# Designing a nanobody against a DUF3006 domain protein

The target is a DUF3006 domain-containing protein from Bacillota: MKYTIDRFEGKWAVCEGENGKMVNIEKSKLPKSARAGDVIVQENGQFRVNKKETEKRRKEIEELMSEIFEK

The starting nanobody, numbered sequentially rather than by an antibody scheme, is: QVQLVEYGGGSVQAGGYLRLSCVASGSLPEINLVGWYRQAPGKERELVASIYRNGLTHYADSVKGRFTISRDNAKNTVYLQMNSLKPEDTAVYYCAAFDLRLGEPLYWGQGTQVTVSS

All structures and binding effects here are computed, and only experiments could confirm them.

Trial 1. Y52D + Y59F decreases predicted affinity relative to the starting design. In the nanobody's CDR2, Tyr52 lies against the target's helical Ile61 and Met65, while Tyr59 only grazes its Phe69. A short, charged aspartate probably suits that greasy surface poorly, but the variant has no reliable pose to check.

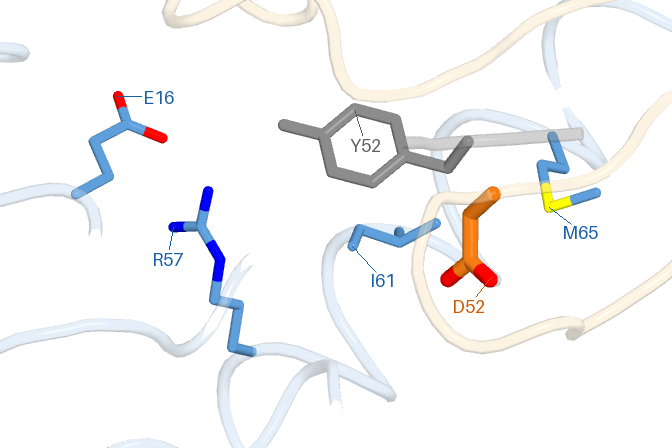
Y52D near target Glu16, Arg57, Ile61 and Met65, with the old side chain gray, the new one orange and target residues blue. In every panel, a dashed line is a polar contact in that particular model; the text follows the consensus of the predictions, so the two can differ.

Trial 2. Y52H + L56N is predicted to diminish binding. The nanobody's Leu56, also in CDR2, rests on target Arg58 and Ile61, next to Tyr52. Making both positions more polar plausibly weakens their cover of the helix, though the model cannot place this variant with confidence.

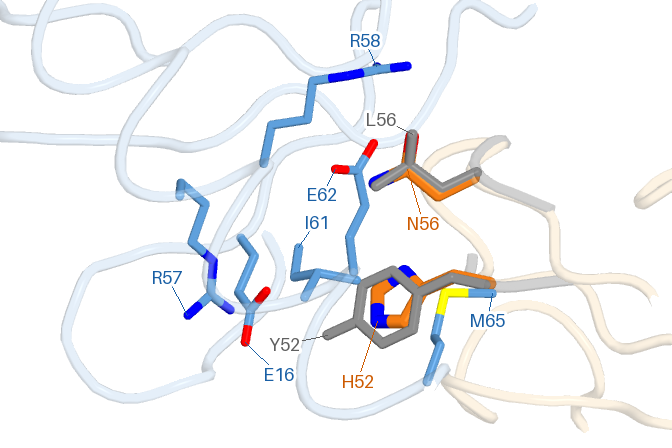
L56N and Y52H, overlaid on the earlier pose, with target Arg58, Ile61, Glu62 and Met65.

Trial 3. With S50Y + N54S + Y59T, all in CDR2, predicted affinity decreases. Originally, Ser50 brushes target Met65 and Phe69, Asn54 meets target Gly37, and Tyr59 is peripheral. Tyrosine may be too bulky at position 50, but an uncertain pose leaves the cause open.

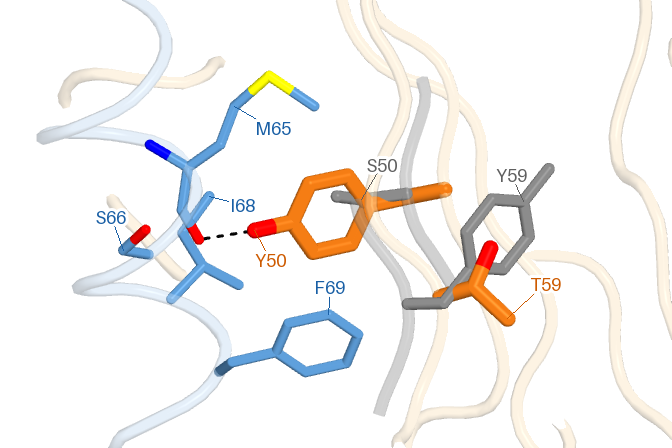
S50Y and Y59T beside target Met65, Ser66, Ile68 and Phe69.

Trial 4. L56R + L100I is predicted to diminish binding, so the starting design remains the running best. Arginine at 56 would bring positive charge toward target Arg58. In CDR3, isoleucine reshapes a side chain that sits on target Leu64, Met65 and Ile68. Either could hurt, and no dependable pose emerges.

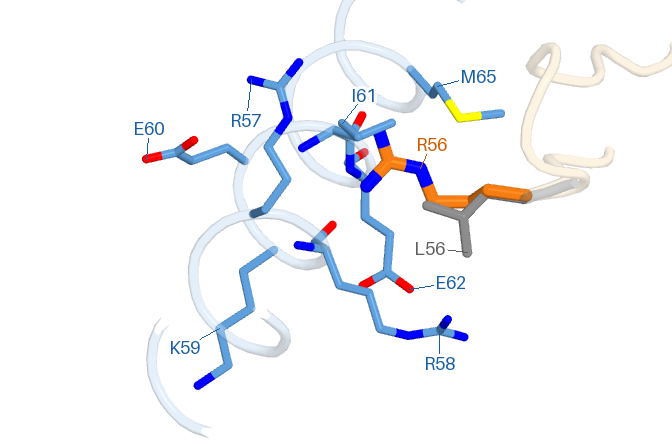
L56R, overlaid on the earlier pose, near target Arg57, Arg58, Ile61 and Glu62.

Trial 5. V34F + G55W sharply increases predicted affinity and becomes the running best. Position 34 in CDR1 makes no steady contact either way. Gly55 made none either, but Trp55 spreads over the target's Thr4, Asp6, Ala36, Gly37, Arg58 and Ile61. Its broad ring bridges strand and helix, making it the likelier contributor. Nearby, the nanobody's Tyr52 gains a hydrogen bond to target Glu16, and Asn54 a backbone hydrogen bond to target Asp6, although Arg53 gives up its salt bridge to Asp6.

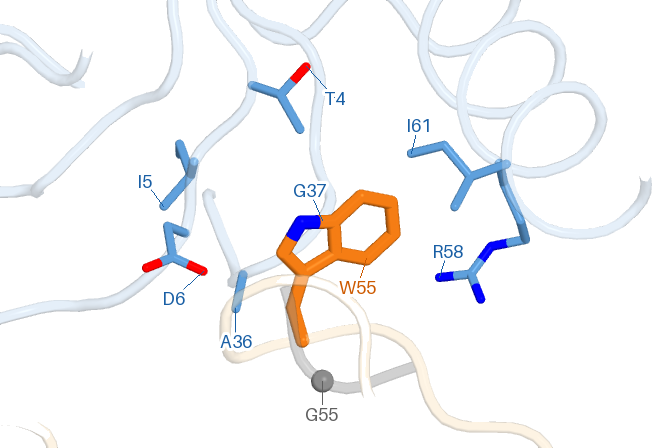
G55W among target Thr4, Asp6, Ala36, Gly37, Arg58 and Ile61.

Trial 6. R53K decreases predicted affinity. In CDR2, Arg53 lies on target Glu16 and Met22, forming a salt bridge with the former and a hydrogen bond to the target's Gly20 backbone. Lysine keeps only the salt bridge and puts its charge near target Arg57. That repulsion, along with the lost bond from the nanobody's Tyr52 to Glu16, may explain the decline.

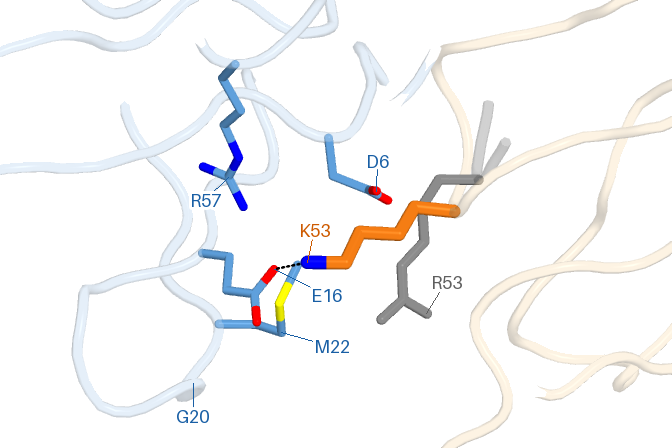
R53K with target Glu16, Gly20, Met22 and Arg57.

Trial 7. W55L + G103M is predicted to diminish binding greatly. Of tryptophan's partners, Leu55 reaches only target Ala36, and the hydrogen bonds from the nanobody's Tyr52 and Asn54 disappear. In CDR3, Met103 trades a backbone hydrogen bond to target Lys71 for contact with Leu64, Glu67 and Ile68. That new packing apparently cannot make up for the losses.

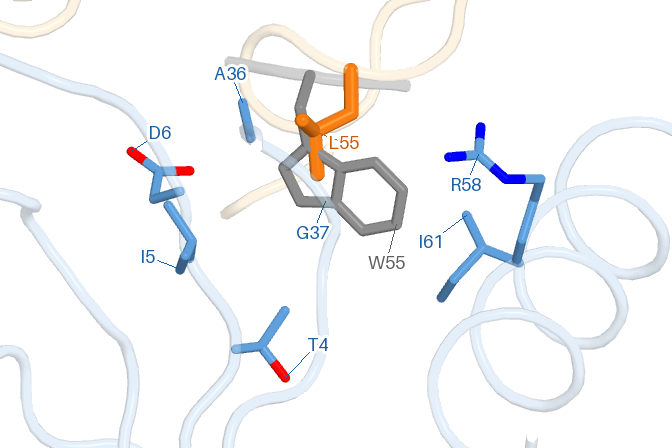
W55L facing target Thr4, Asp6, Ala36, Gly37, Arg58 and Ile61.

Trial 8. L33F is predicted to boost binding and joins the running best. In CDR1, Leu33 touched only target Met65, whereas Phe33 also covers Leu64, Ile68 and Phe69. The larger ring seems a better match for this broad hydrophobic helix face.

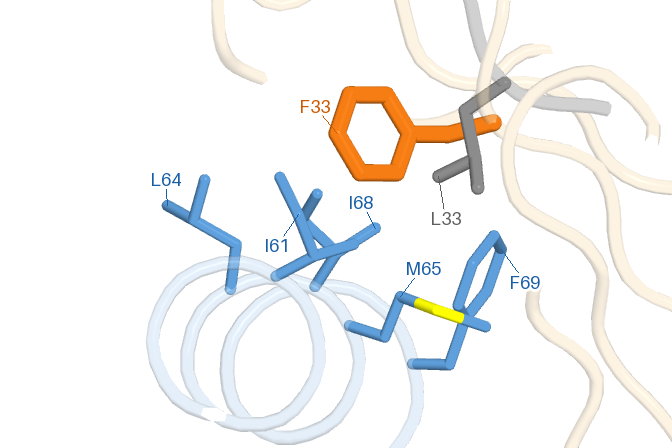
L33F against target Leu64, Met65, Ile68 and Phe69.

Trial 9. Under F33L + N54S + W55G, predicted affinity decreases steeply. Leu33 retreats to target Met65, Ser54 lacks the backbone hydrogen bond to target Asp6, and Gly55 has no lasting contact. The pose shifts, and framework Tyr37 loses its hold on target Phe69. Removing both rings probably accounts for much of the drop.

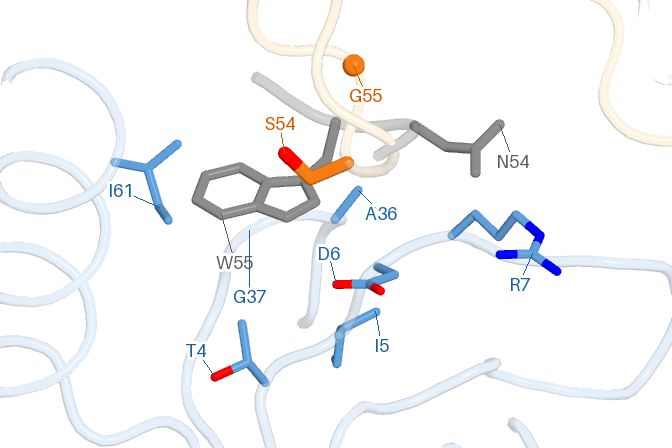
W55G and N54S near target Thr4, Asp6, Arg7, Ala36 and Gly37.

Trial 10. F34L + Y52F + R53G is predicted to diminish binding substantially. Phe52 still meets target Ile61 but lacks the hydroxyl that bonded to target Glu16 and Arg57. Gly53 forfeits the salt bridge to Glu16, and Leu34 loses only a glancing contact with target Phe69. The polar losses are plausible causes, though their shares cannot be separated here.

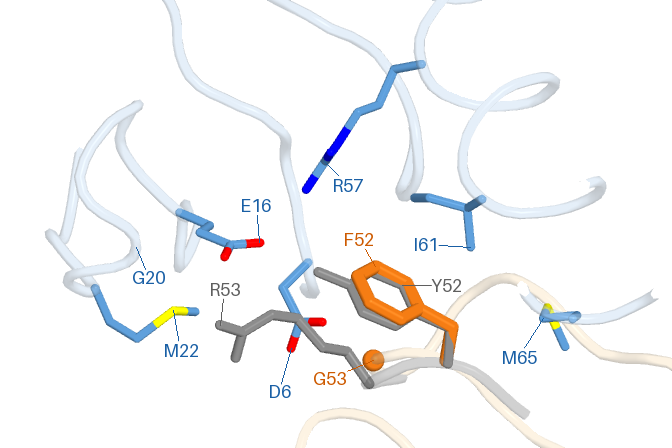
Y52F and R53G with target Asp6, Glu16, Arg57 and Ile61.

Trial 11. R53G + P105Y increases predicted affinity, and both substitutions carry forward. Gly53 again gives up the salt bridge to target Glu16, while position 105 in CDR3 has no steady contact before or after. In CDR1, however, Glu30 now reaches target Met22, and Ile31 reaches Asp6 and Met22. Removing the arginine may make room for that loop, although an indirect effect of Tyr105 is possible. The result also points to Y52F or F34L as the trouble in trial 10.

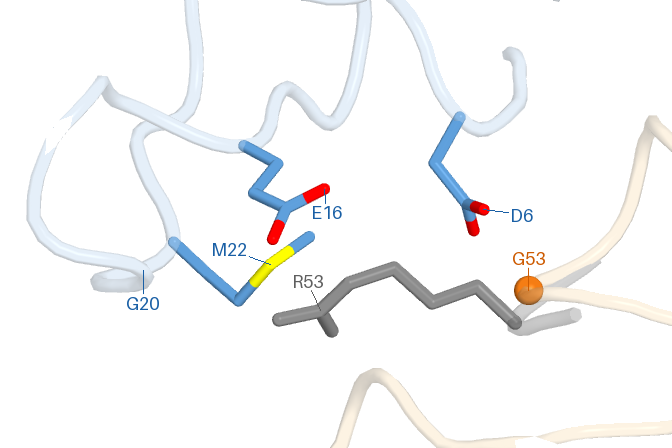
R53G beside target Asp6, Glu16, Gly20 and Met22.

Trial 12. L56I + F98D brings a large decrease in predicted affinity. Ile56 keeps leucine's target partners, Arg58, Ile61, Glu62 and Met65. In CDR3, Asp98 still touches target Ile68, but pressing a charge against a hydrocarbon side chain is likely to be costly. The new contacts of the nanobody's Glu30 and Ile31 also vanish.

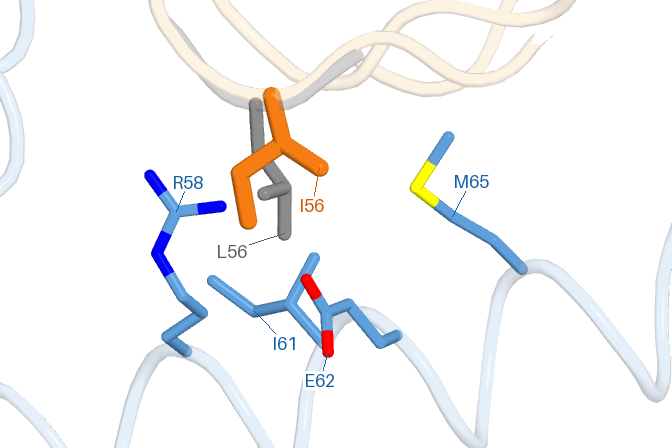
L56I against target Arg58, Ile61, Glu62 and Met65.

Trial 13. F33L + W55G is predicted to diminish binding severely. It removes Phe33 from the target's hydrophobic helix face and Trp55 from the junction of strand and helix, leaving no trustworthy pose. Since Asn54 is retained this time, the result supports the importance of the rings as a pair.

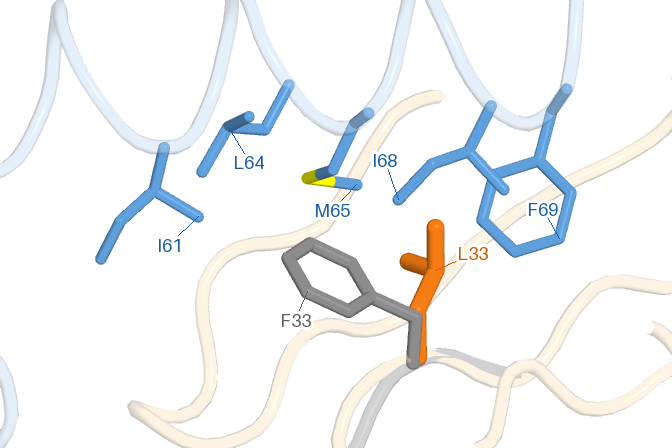
F33L, overlaid on the earlier pose, with target Ile61, Leu64, Met65, Ile68 and Phe69.

Trial 14. Predicted affinity decreases markedly with F33N + Y52F. Small, polar Asn33 keeps no steady contact with the helix that phenylalanine covered. Phe52 lies on target Ile61 and Met65 but cannot hydrogen bond to Glu16 or Arg57. The nanobody shifts, and both losses probably contribute.

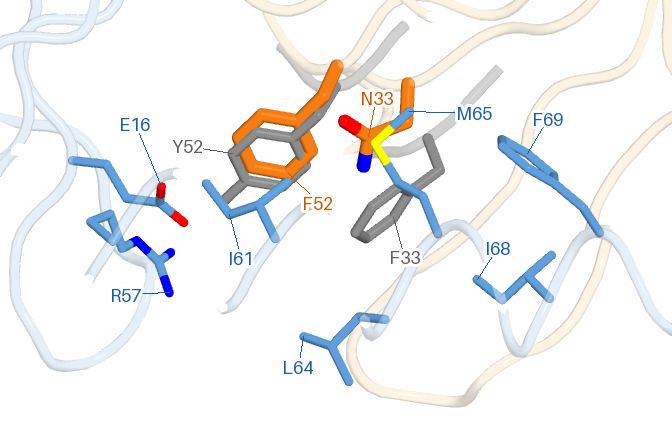
Y52F and F33N near target Glu16, Arg57, Ile61, Met65 and Phe69.

Trial 15. N54I is predicted to diminish binding. Asn54 lies against target Asp6 and Arg7, with a backbone hydrogen bond to Asp6. Isoleucine retains only the Arg7 contact, and the nanobody's Glu30 and Ile31 lose their grip on the strands. A branched, nonpolar side chain may fit this charged patch poorly or distort the loop.

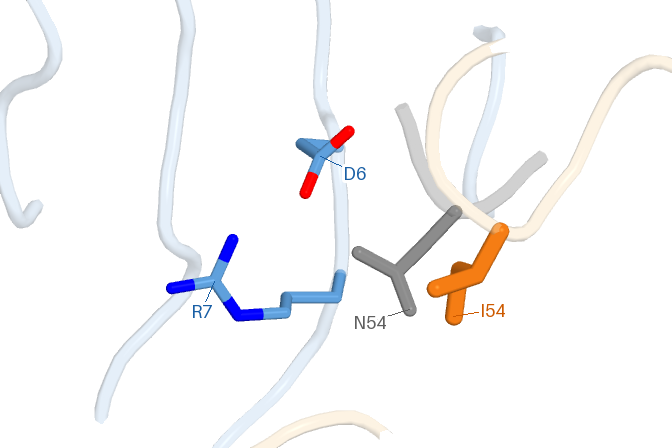
N54I next to target Asp6 and Arg7.

Trial 16. F33Y + F34V + L100F increases predicted affinity and becomes the running best. Tyr33 preserves the ring's contacts with target Leu64, Met65, Ile68 and Phe69, though not Ile61. Restored Val34 only skims Phe69, suggesting that Phe34 was dispensable. Leu100 no longer had a steady contact, whereas Phe100 reaches target Leu64. That added hydrophobic cover may help, but no substitution can be credited alone.

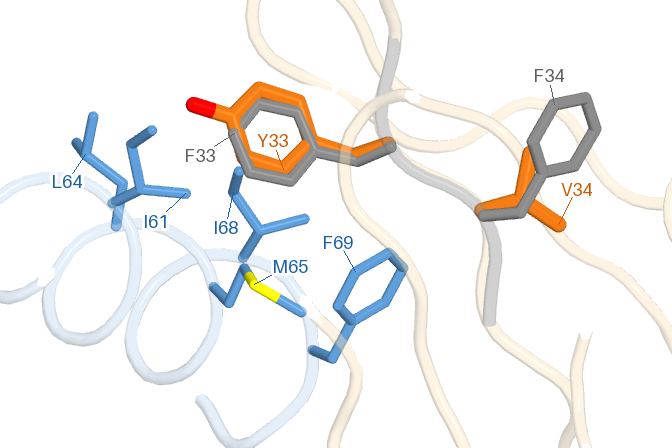
F33Y and F34V with target Leu64, Met65, Ile68 and Phe69.

This last variant is the overall best. It carries L33Y + R53G + G55W + L100F + P105Y and is predicted to bind far better than the starting design, with a confidently modelled interface.

Its sequence is: QVQLVEYGGGSVQAGGYLRLSCVASGSLPEINYVGWYRQAPGKERELVASIYGNWLTHYADSVKGRFTISRDNAKNTVYLQMNSLKPEDTAVYYCAAFDFRLGEYLYWGQGTQVTVSS

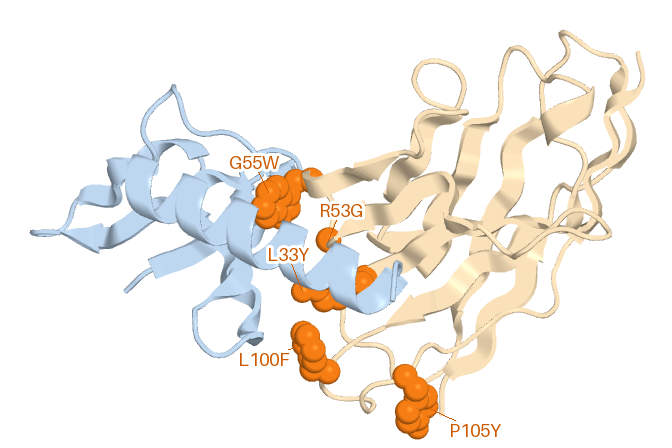
The final complex, with the target pale blue, the nanobody pale orange and side chains that differ from the start as orange spheres.

For this target, the predictions favor aromatic cover at two sites. Tryptophan at nanobody position 55 spans the target's strand and helix around Gly37 and Ile61. Phenylalanine or tyrosine at 33 covers its Leu64, Met65, Ile68 and Phe69. The nanobody's Leu56, Phe98 and Phe100 extend the packing along the helix, while framework Tyr37 and Leu47 hold target Phe69.

The favored designs also keep specific polar contacts: Tyr52 bonds to target Glu16 and Arg57, and Asn54 to target Asp6. Position 53 need not be charged, as glycine there accompanies the approach of Glu30 and Ile31 to the target's strands. The predictions argue against shrinking the rings at 33 and 55, removing the hydroxyl at 52, or placing lysine at 53 or isoleucine at 54. More tentatively, since the evidence comes from combined substitutions, they disfavor charged or small polar side chains against the hydrophobic helix face.